# A minibinder against a melon transposon polyprotein

The target was transposon Tf2-1 polyprotein isoform X1 from Cucumis melo var. makuwa.

Target sequence: MEIPHQVWSDISIDFIDGLPKAKGCDVILVVVDRLSKYSHFFALKHPYTAKSVADIFVKEIVRLHGFPSSIVSDRDKIFLSHFWNELFKMAGTKLRRSIAYHLQSDGQTEVVNRGLETYLRCFCSERPREWILWLPWDEYWYNTTYQKALDMSPFQVVYGRKPPTLLSYGERKTSDSSVDEQLRERDVH

Starting binder: MTVEELLKILREVLRANKGKSYEEQHKLRLTLWIIFVLENPNASSKELEKTMRKMFKVFKEEWNS

Backbone model:
């Protein structure tokens, strides 16, 4: 099994469906960089197509990170084939066909996706009309959470620096790192 | 991390951050959940769902106290 060597070269995509409808959306597209575990969450409407997902992927992922060499998903081959064809159309002739032969299963990404799905389903049920407004914050909080396997947060793997503290109000120091520090201290003991 | 340890830590963290907004306390819940999931890679979906429901119950109890 080949391990990714560069961020945003090898990614996974997955879909969380069956969610309460908020602003017309009832699906979350989860895109994960397999090396850093950095993730993006996008709200989608049913029905979605390989083309509509490819459009979002180009606008939100390719624009920021470039075209990946490989994509892994648990979706059926027909959907993935159409998805790749839509990406080829948008990229022109620059994508190399050989990149598709390097797809590898990543158990750590599967664990993360399973946990996020459980959380998001429960949160969406708790806040059925509002979950879409929270999704960018959920994404940020996940990406800035310390992960033991990485020895840092996904944000740090990708950007090489600690994220700005969004919960610092200038009044008091409150940050994501404070929770992580408390958890690390307890794990040691 | 065990389920028992997770719930204990959640209560302690929420109490240490009492008075903060729902948004700030929601973040604490999500952060702890991700750490738990990563430390329990073999947990079944059923076990994760049951644990998440317990976390939501603890959050509701501390939020309303």
């Amino acid at each position: 099994m080949e391990i990714p060597h560069q961020v945003w070269s090898d990614i996974s995509i997955d879909f969380i469906d069956g969610l309460p409808k908020a602003k017309g959306c009832d699906v979350i597209l989860v895109v994960v960089d397999r090396l850093s575990k950095y993730s993006h969450f996008f709200a989608l409407k049913h029905p979605y197509t390989a083309k509509s997902v490819a459009d979002i992927f180009v606008k939100e992922i390719v624009r920021l990170h470039g075209f990946p060499s490989s994509i892994v998903s648990d979706r059926d081959k027909i959907f993935l084939s159409h998805f790749w064809n839509e990406l080829f159309k948008m990229a022109g002739t620059k994508l190399r066909r050989s990149i598709a032969y390097h797809l590898q299963s990543d158990g750590q990404t599967e664990v993360v996706n399973r946990g996020l799905e459980t959380y998001l389903r429960c949160f969406c049920s708790e806040r059925p009309r509002e979950w879409i407004l929270w999704l960018p914050w959920d994404e940020y909080w996940y990406n800035t959470t310390y992960q033991k396997a990485l020895d840092m947060s996904p944000f740090q793997v990708v950007y090489g620096r600690k994220p700005p503290t969004l919960l610092s109000y200038g009044e008091r120091k409150t940050s994501d790192s404070s929770v992580d520090e408390q958890l690390r201290e307890r794990d040691v003991h | 991390m065990t389920v028992e340890e997770l719930l204990k830590i959640l209560r302690e963290v929420l109490r240490a951050n009492k008075g903060k907004s729902y948004e700030e306390q929601h973040k604490l819940r999500l952060t702890l959940w991700i750490i738990f999931v990563l430390e329990n890679p073999n947990a079944s979906s059923k076990e994760l769902e049951k644990t998440m429901r317990k976390m939501f119950k603890v959050f509701k109890e501390e939020w309303n106290s």

Every structure and outcome here reflects a computed prediction, not a laboratory measurement.

## The central helix and its neighbours

Step 1 changed the binder from V to Q at position 37 and L to M at position 48. Against the starting sequence, the pair greatly diminished predicted binding. V37, on the central helix, had rested against target V111 and G115, and L48, on the third helix, against target R114 and T118. The variant could not be placed reliably. A polar amide may have suited the valine's nonpolar site poorly, but the mutations were not tested separately.

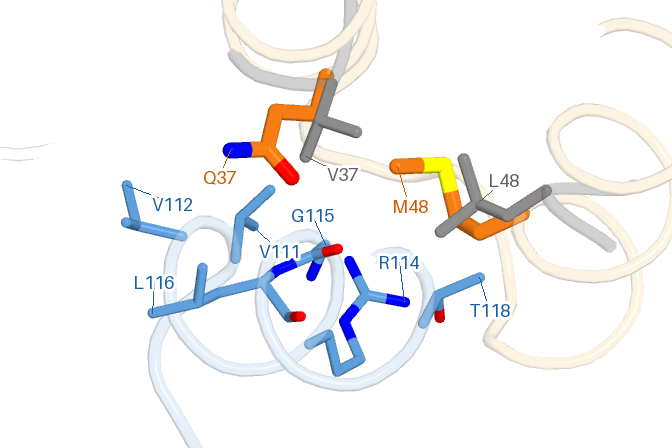
V to Q at position 37 and L to M at position 48, with old side chains gray, new ones orange, and target residues including V111, R114, G115 and T118 blue. Each close-up shows one of several predicted models, with close polar atoms joined by dashes; only those that persist from model to model count as bonds in the text.

In step 2, V to E at position 13 with E to A at position 49 gave about the same predicted affinity, and the parent sequence was kept. On the first helix, V13 had lacked a steady partner, whereas E13 met target V179 and hydrogen-bonded to target Q182. Position 49 only grazed target T118 either way.

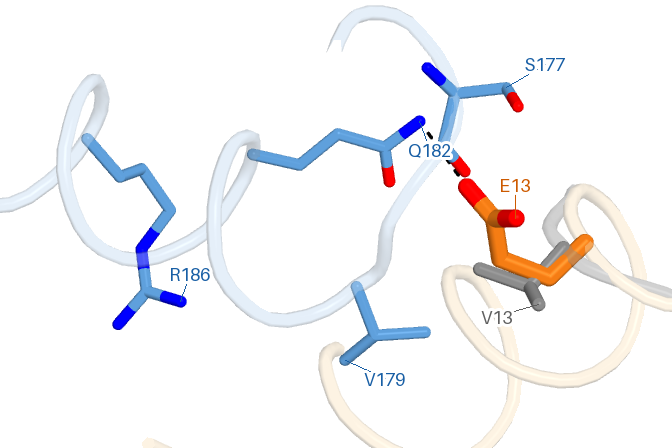
V to E at position 13, with target V179, Q182 and R186.

Step 3 combined H to F at position 26, K to S at position 27 and L to I at position 48. Modelled against the target, it showed a large loss in affinity and no dependable pose. H26 had hydrogen-bonded to target Y119 and D138 amid aromatic rings, and K27 had lain against target W141. Phenylalanine cannot make those bonds and serine has little reach, though the branched I48 may also have fitted poorly beside target R114 and T118.

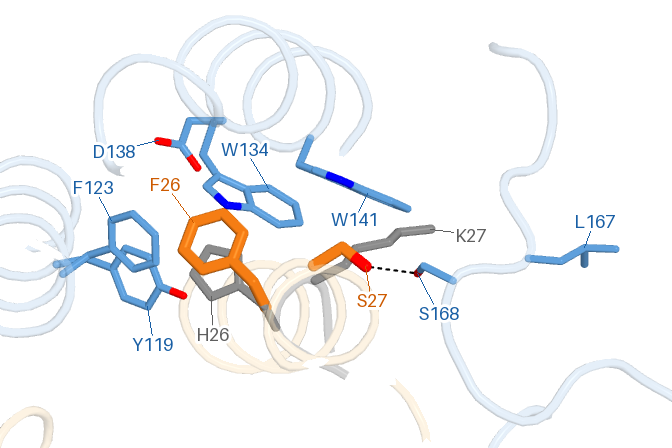
H to F at position 26 and K to S at position 27, with target Y119, D138 and W141.

Following L to P at position 32, E to I at position 39 and A to P at position 43 in step 4, predicted binding was sharply reduced, with the pose uncertain. L32 had touched target L183, E39 had sat near the like-charged target D187, and the A43 backbone had hydrogen-bonded to target R114. Proline could have disrupted the helix or constrained the following loop, outweighing any relief of repulsion.

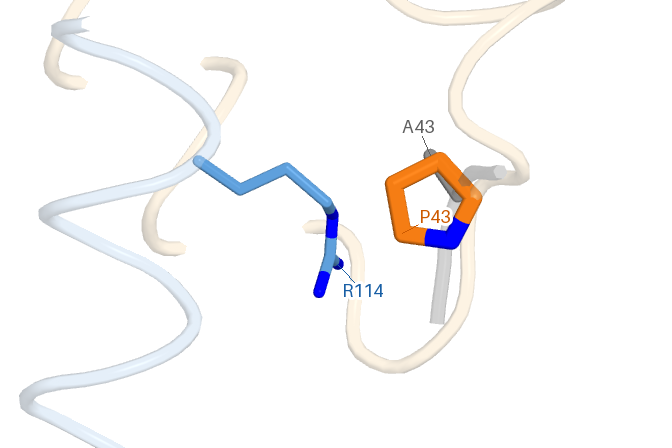
A to P at position 43, laid onto the earlier design's pose, with target R114.

## The third helix and the target's aromatic patch

Step 5 made S to D at position 45 and L to M at position 48. Predicted affinity turned out far higher, and this became the parent sequence. S45 had only brushed target R114; D45 formed a salt bridge with it, while M48 kept the leucine's contacts with target R114 and T118. The charge pair is a plausible cause, though neither mutation was isolated.

The binder also shifted. K27 gained a hydrogen bond to target T144, and L30 and I34 reached target T145 and Q147, while Y22, E23 and H26 lost their packing against target R127, W134 and F123, respectively.

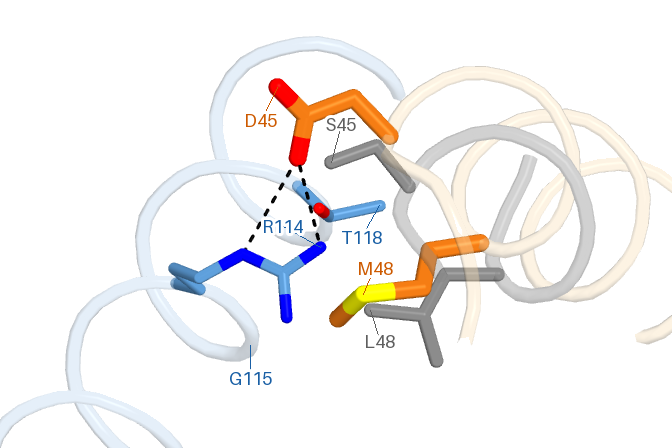
S to D at position 45 and L to M at position 48, with target R114, G115 and T118.

Step 6 introduced E to D at position 24, K to V at position 27 and F to M at position 56. Judged against the new parent sequence, these conferred much weaker predicted binding. D24 found target L167 where E24 had no steady partner, but V27 lost the lysine's contacts with target W141 and T144. M56 kept target C122 and E126 but gave up target Y119 and F123, which probably suited an aromatic ring better.

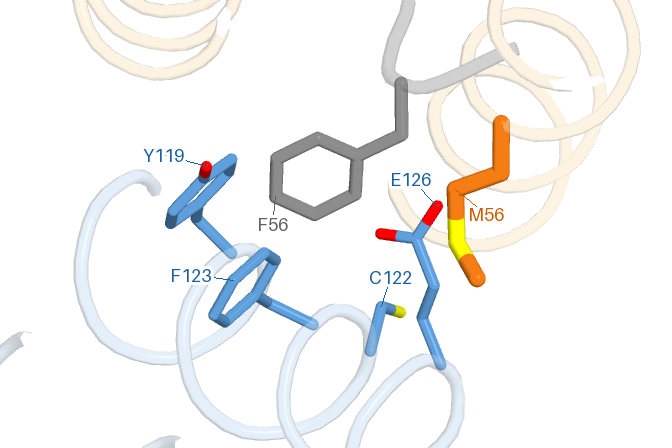
F to M at position 56, with target Y119, C122, F123 and E126.

In step 7, A to K at position 16, Y to F at position 22 and V to I at position 37 gave a large predicted affinity loss. Position 16 stayed unengaged, and I37 traded target V111 for V112. The ring at position 22 moved from target W141 to F123, R127 and W134, and the shifted binder lost the contacts with target T144, T145 and Q147 gained in step 5.

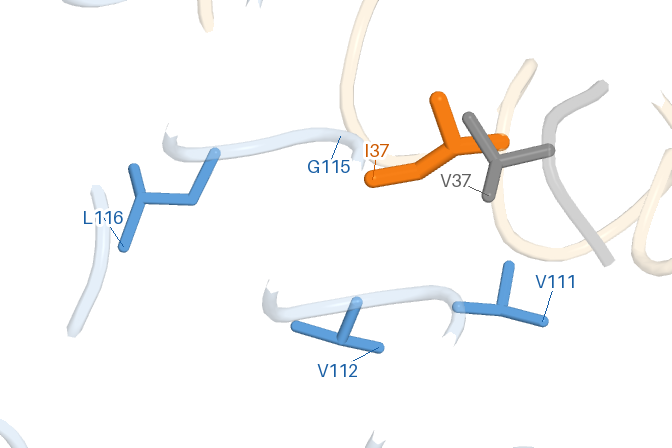
V to I at position 37, with target V111, V112, G115 and L116.

Step 8 made only Y to F at position 22 and V to I at position 37, and also showed a large loss in computed affinity. The larger I37 added target V112 to the valine's contacts, but F22 left target W141 for R127 and W134, and the same central contacts disappeared. K16 was therefore not needed for the loss.

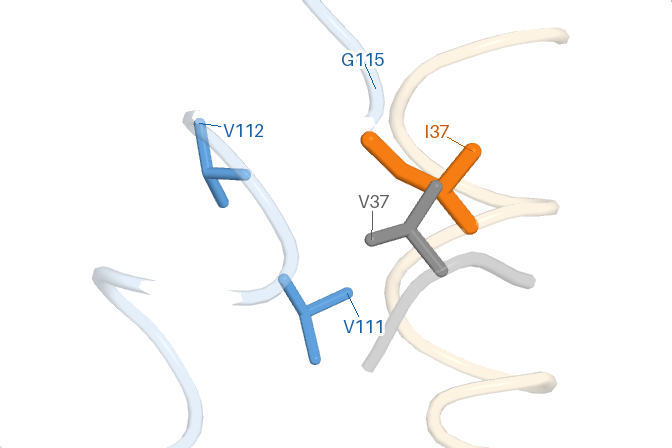
V to I at position 37, with target V111, V112 and G115.

Following E to L at position 24 and R to N at position 53 in step 9, modelled binding was greatly reduced. Previously unengaged, position 24 now merely skimmed target D176 and V179, probably leaving the leucine exposed. The shorter N53 kept little of the arginine's contact with target C122, and L30 lost target T145.

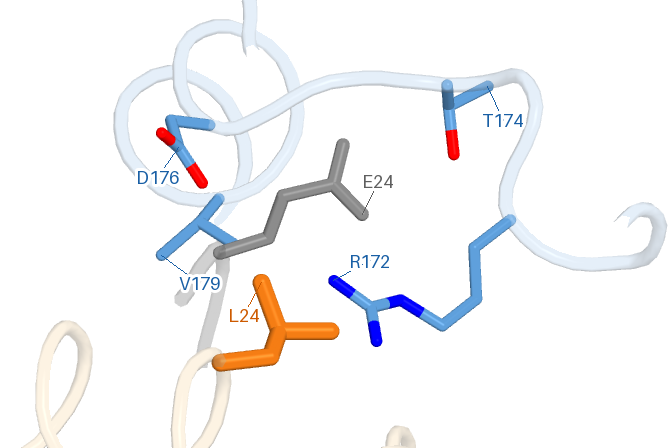
E to L at position 24, with target R172, T174, D176 and V179.

Step 10 brought E to K at position 23, L to M at position 28 and E to I at position 49. Predicted affinity turned out far lower. E23 had lain against target W141 and L166; K23 lay among target W134, W137 and W141. M28 engaged target V179 more fully, and position 49 remained marginal. Tryptophan rings can attract lysine, but the accompanying shift again cost contacts with target T144, T145 and Q147.

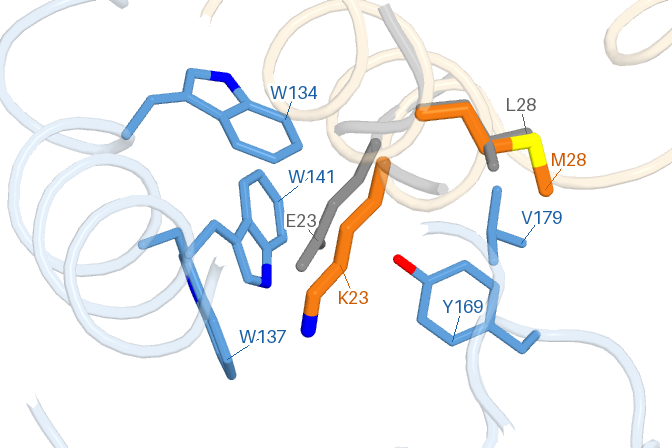
E to K at position 23 and L to M at position 28, with the old binder laid onto the new pose beside target W134, W137, W141 and V179.

Step 11 made K to R at position 8, L to M at position 28 and M to F at position 52. Relative to the parent sequence, predicted binding was much diminished, and no trustworthy pose emerged. Arginine preserved a positive charge that had sat near target R186, and L28 had only grazed target V179. M52 had nestled against target Y119 and C122, where a rigid ring may not have fitted.

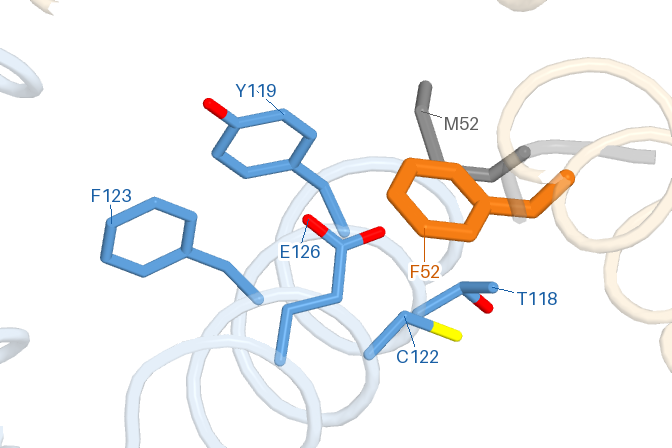
M to F at position 52, with target T118, Y119, C122 and F123.

## Along the central helix

In step 12, V to L at position 37 with E to V at position 49 produced a large predicted affinity loss and left the placement unresolved. E49 had only brushed target T118 and C122, whereas V37 had fitted against target V111 and G115. Leucine branches farther from the backbone and might have crowded that site.

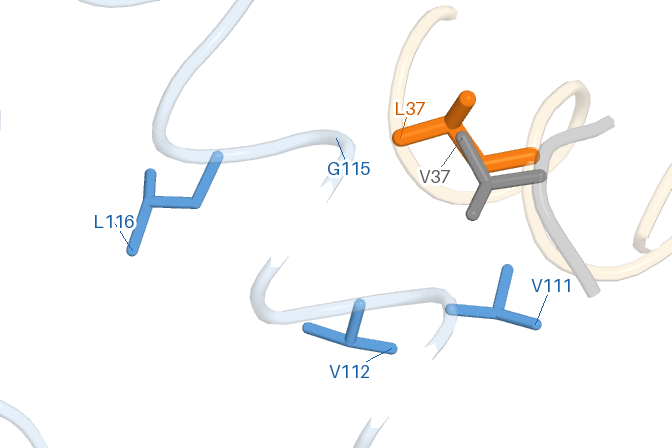
V to L at position 37, with target V111, V112, G115 and L116.

Step 13 combined H to F at position 26, L to N at position 38 and E to K at position 49. Against the target, it showed a large drop in computed affinity and no reliable pose. The mutations removed the histidine that bonded to target Y119, made the contact with target Q108 and V112 polar, and reversed a peripheral charge. Any could have contributed.

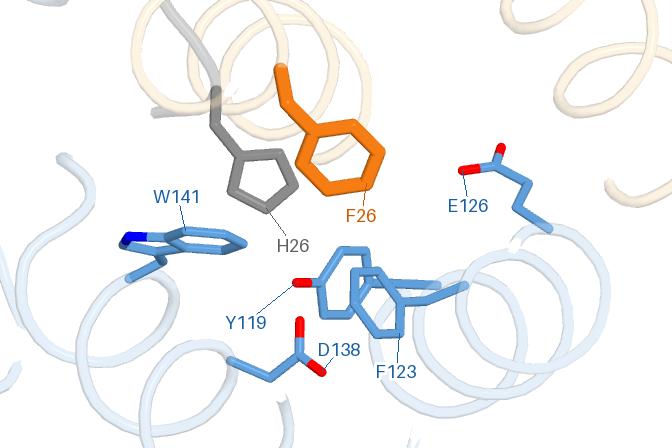
H to F at position 26, with target Y119, F123, D138 and W141.

Following Y to F at position 22, R to M at position 29 and V to I at position 37 in step 14, predicted binding was enhanced, and all three entered the parent sequence. F22 stayed on target W141, as the tyrosine had, and I37 added target V112 to V111 and G115. Only M29 distinguished this variant from step 8, so it made the difference in this background. The contacts did not explain why: neither R29 nor M29 steadily touched the target.

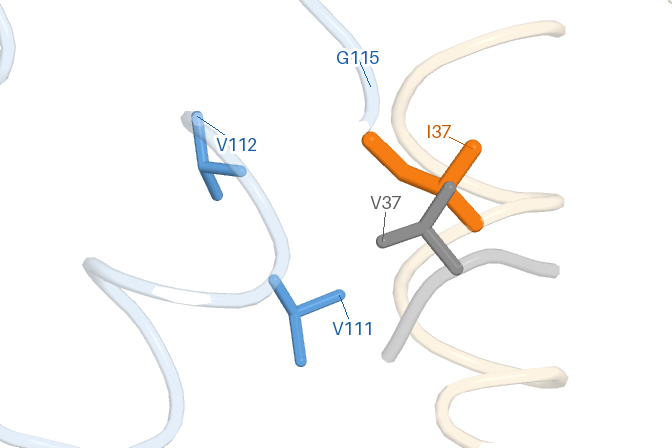
V to I at position 37, beside target V111, V112 and G115.

Step 15 made K to E at position 27, L to F at position 28 and A to G at position 43. Predicted affinity turned out lower. The shorter, acidic E27 lost the lysine's packing against target W141 and its hydrogen bond to target T144, while F28 lost the leucine's contact with target V179. G43 kept the bond to target R114, which required only backbone.

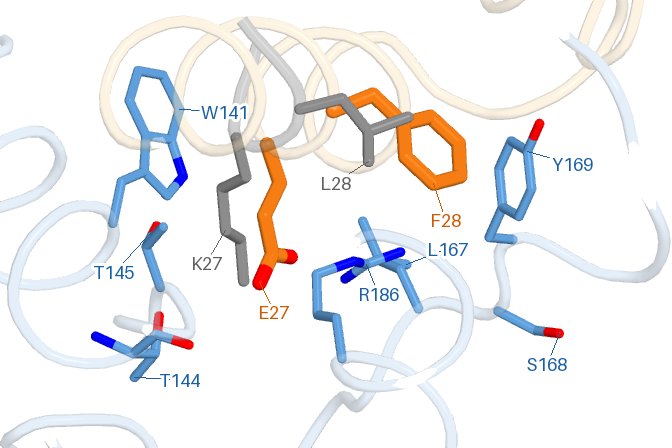
K to E at position 27 and L to F at position 28, with target W141, T144 and T145.

Step 16 introduced K to Q at position 27 and L to H at position 30. Judged against the parent sequence, they conferred far weaker predicted binding. Q27 preserved the lysine's hydrogen bond to target T144 and contact with target W141. H30 kept target Y119, exchanged target W141 for Y142, and added a hydrogen bond to target T145. The binder shifted, however, separating F22 from target W141 and I35 from target L183. Burying a polar ring may have cost more than its bond repaid.

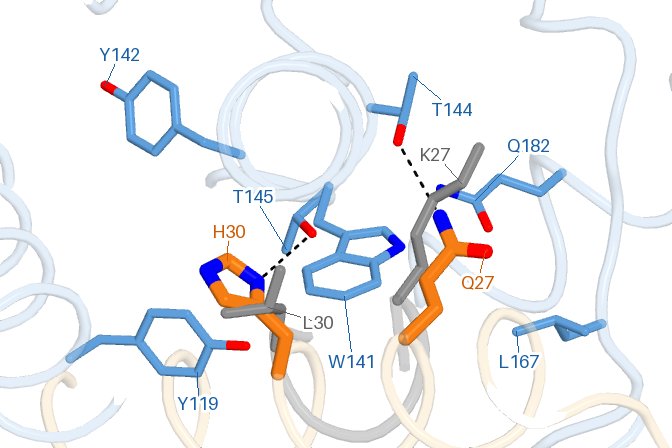
K to Q at position 27 and L to H at position 30, with target Y119, W141, Y142, T144 and T145.

## The whole interface

The best design came from step 14 and carried F22, M29, I37, D45 and M48. It was predicted to bind far better than the start, through a confidently modelled interface.

Final binder: MTVEELLKILREVLRANKGKSFEEQHKLMLTLWIIFILENPNASDKEMEKTMRKMFKVFKEEWNS

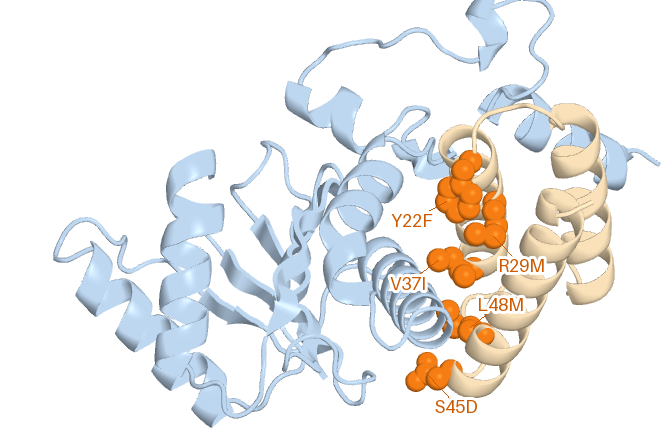
The final complex, with the target pale blue, the binder pale orange and side chains that differ from the start as orange spheres.

The predictions favored a largely nonpolar face on the central helix: L30 against target Y119, W141 and T145, W33 against target G115 and T118, I34 against target Q147, and L28, L32 and I35 over target V179 and L183. Valine or isoleucine appeared to suit position 37, beside target V111 and G115. H26 and K27 supplied hydrogen bonds to target Y119 and T144, and the F22 and I37 pair was favored only alongside M29.

On the third helix, the predictions favored an acid at position 45 facing target R114, flexible methionines at 48 and 52, and an aromatic ring at 56 against target Y119 and F123. They disfavored variants with proline in the central helix and its following loop, phenylalanine at 26 or 52, polar residues at 30, 37 or 38, or a replacement for K27, although these always came with other mutations. New contacts near target W134 repeatedly accompanied weaker predicted binding, and appeared a poor trade for a central helix seated on target T144, T145 and Q147.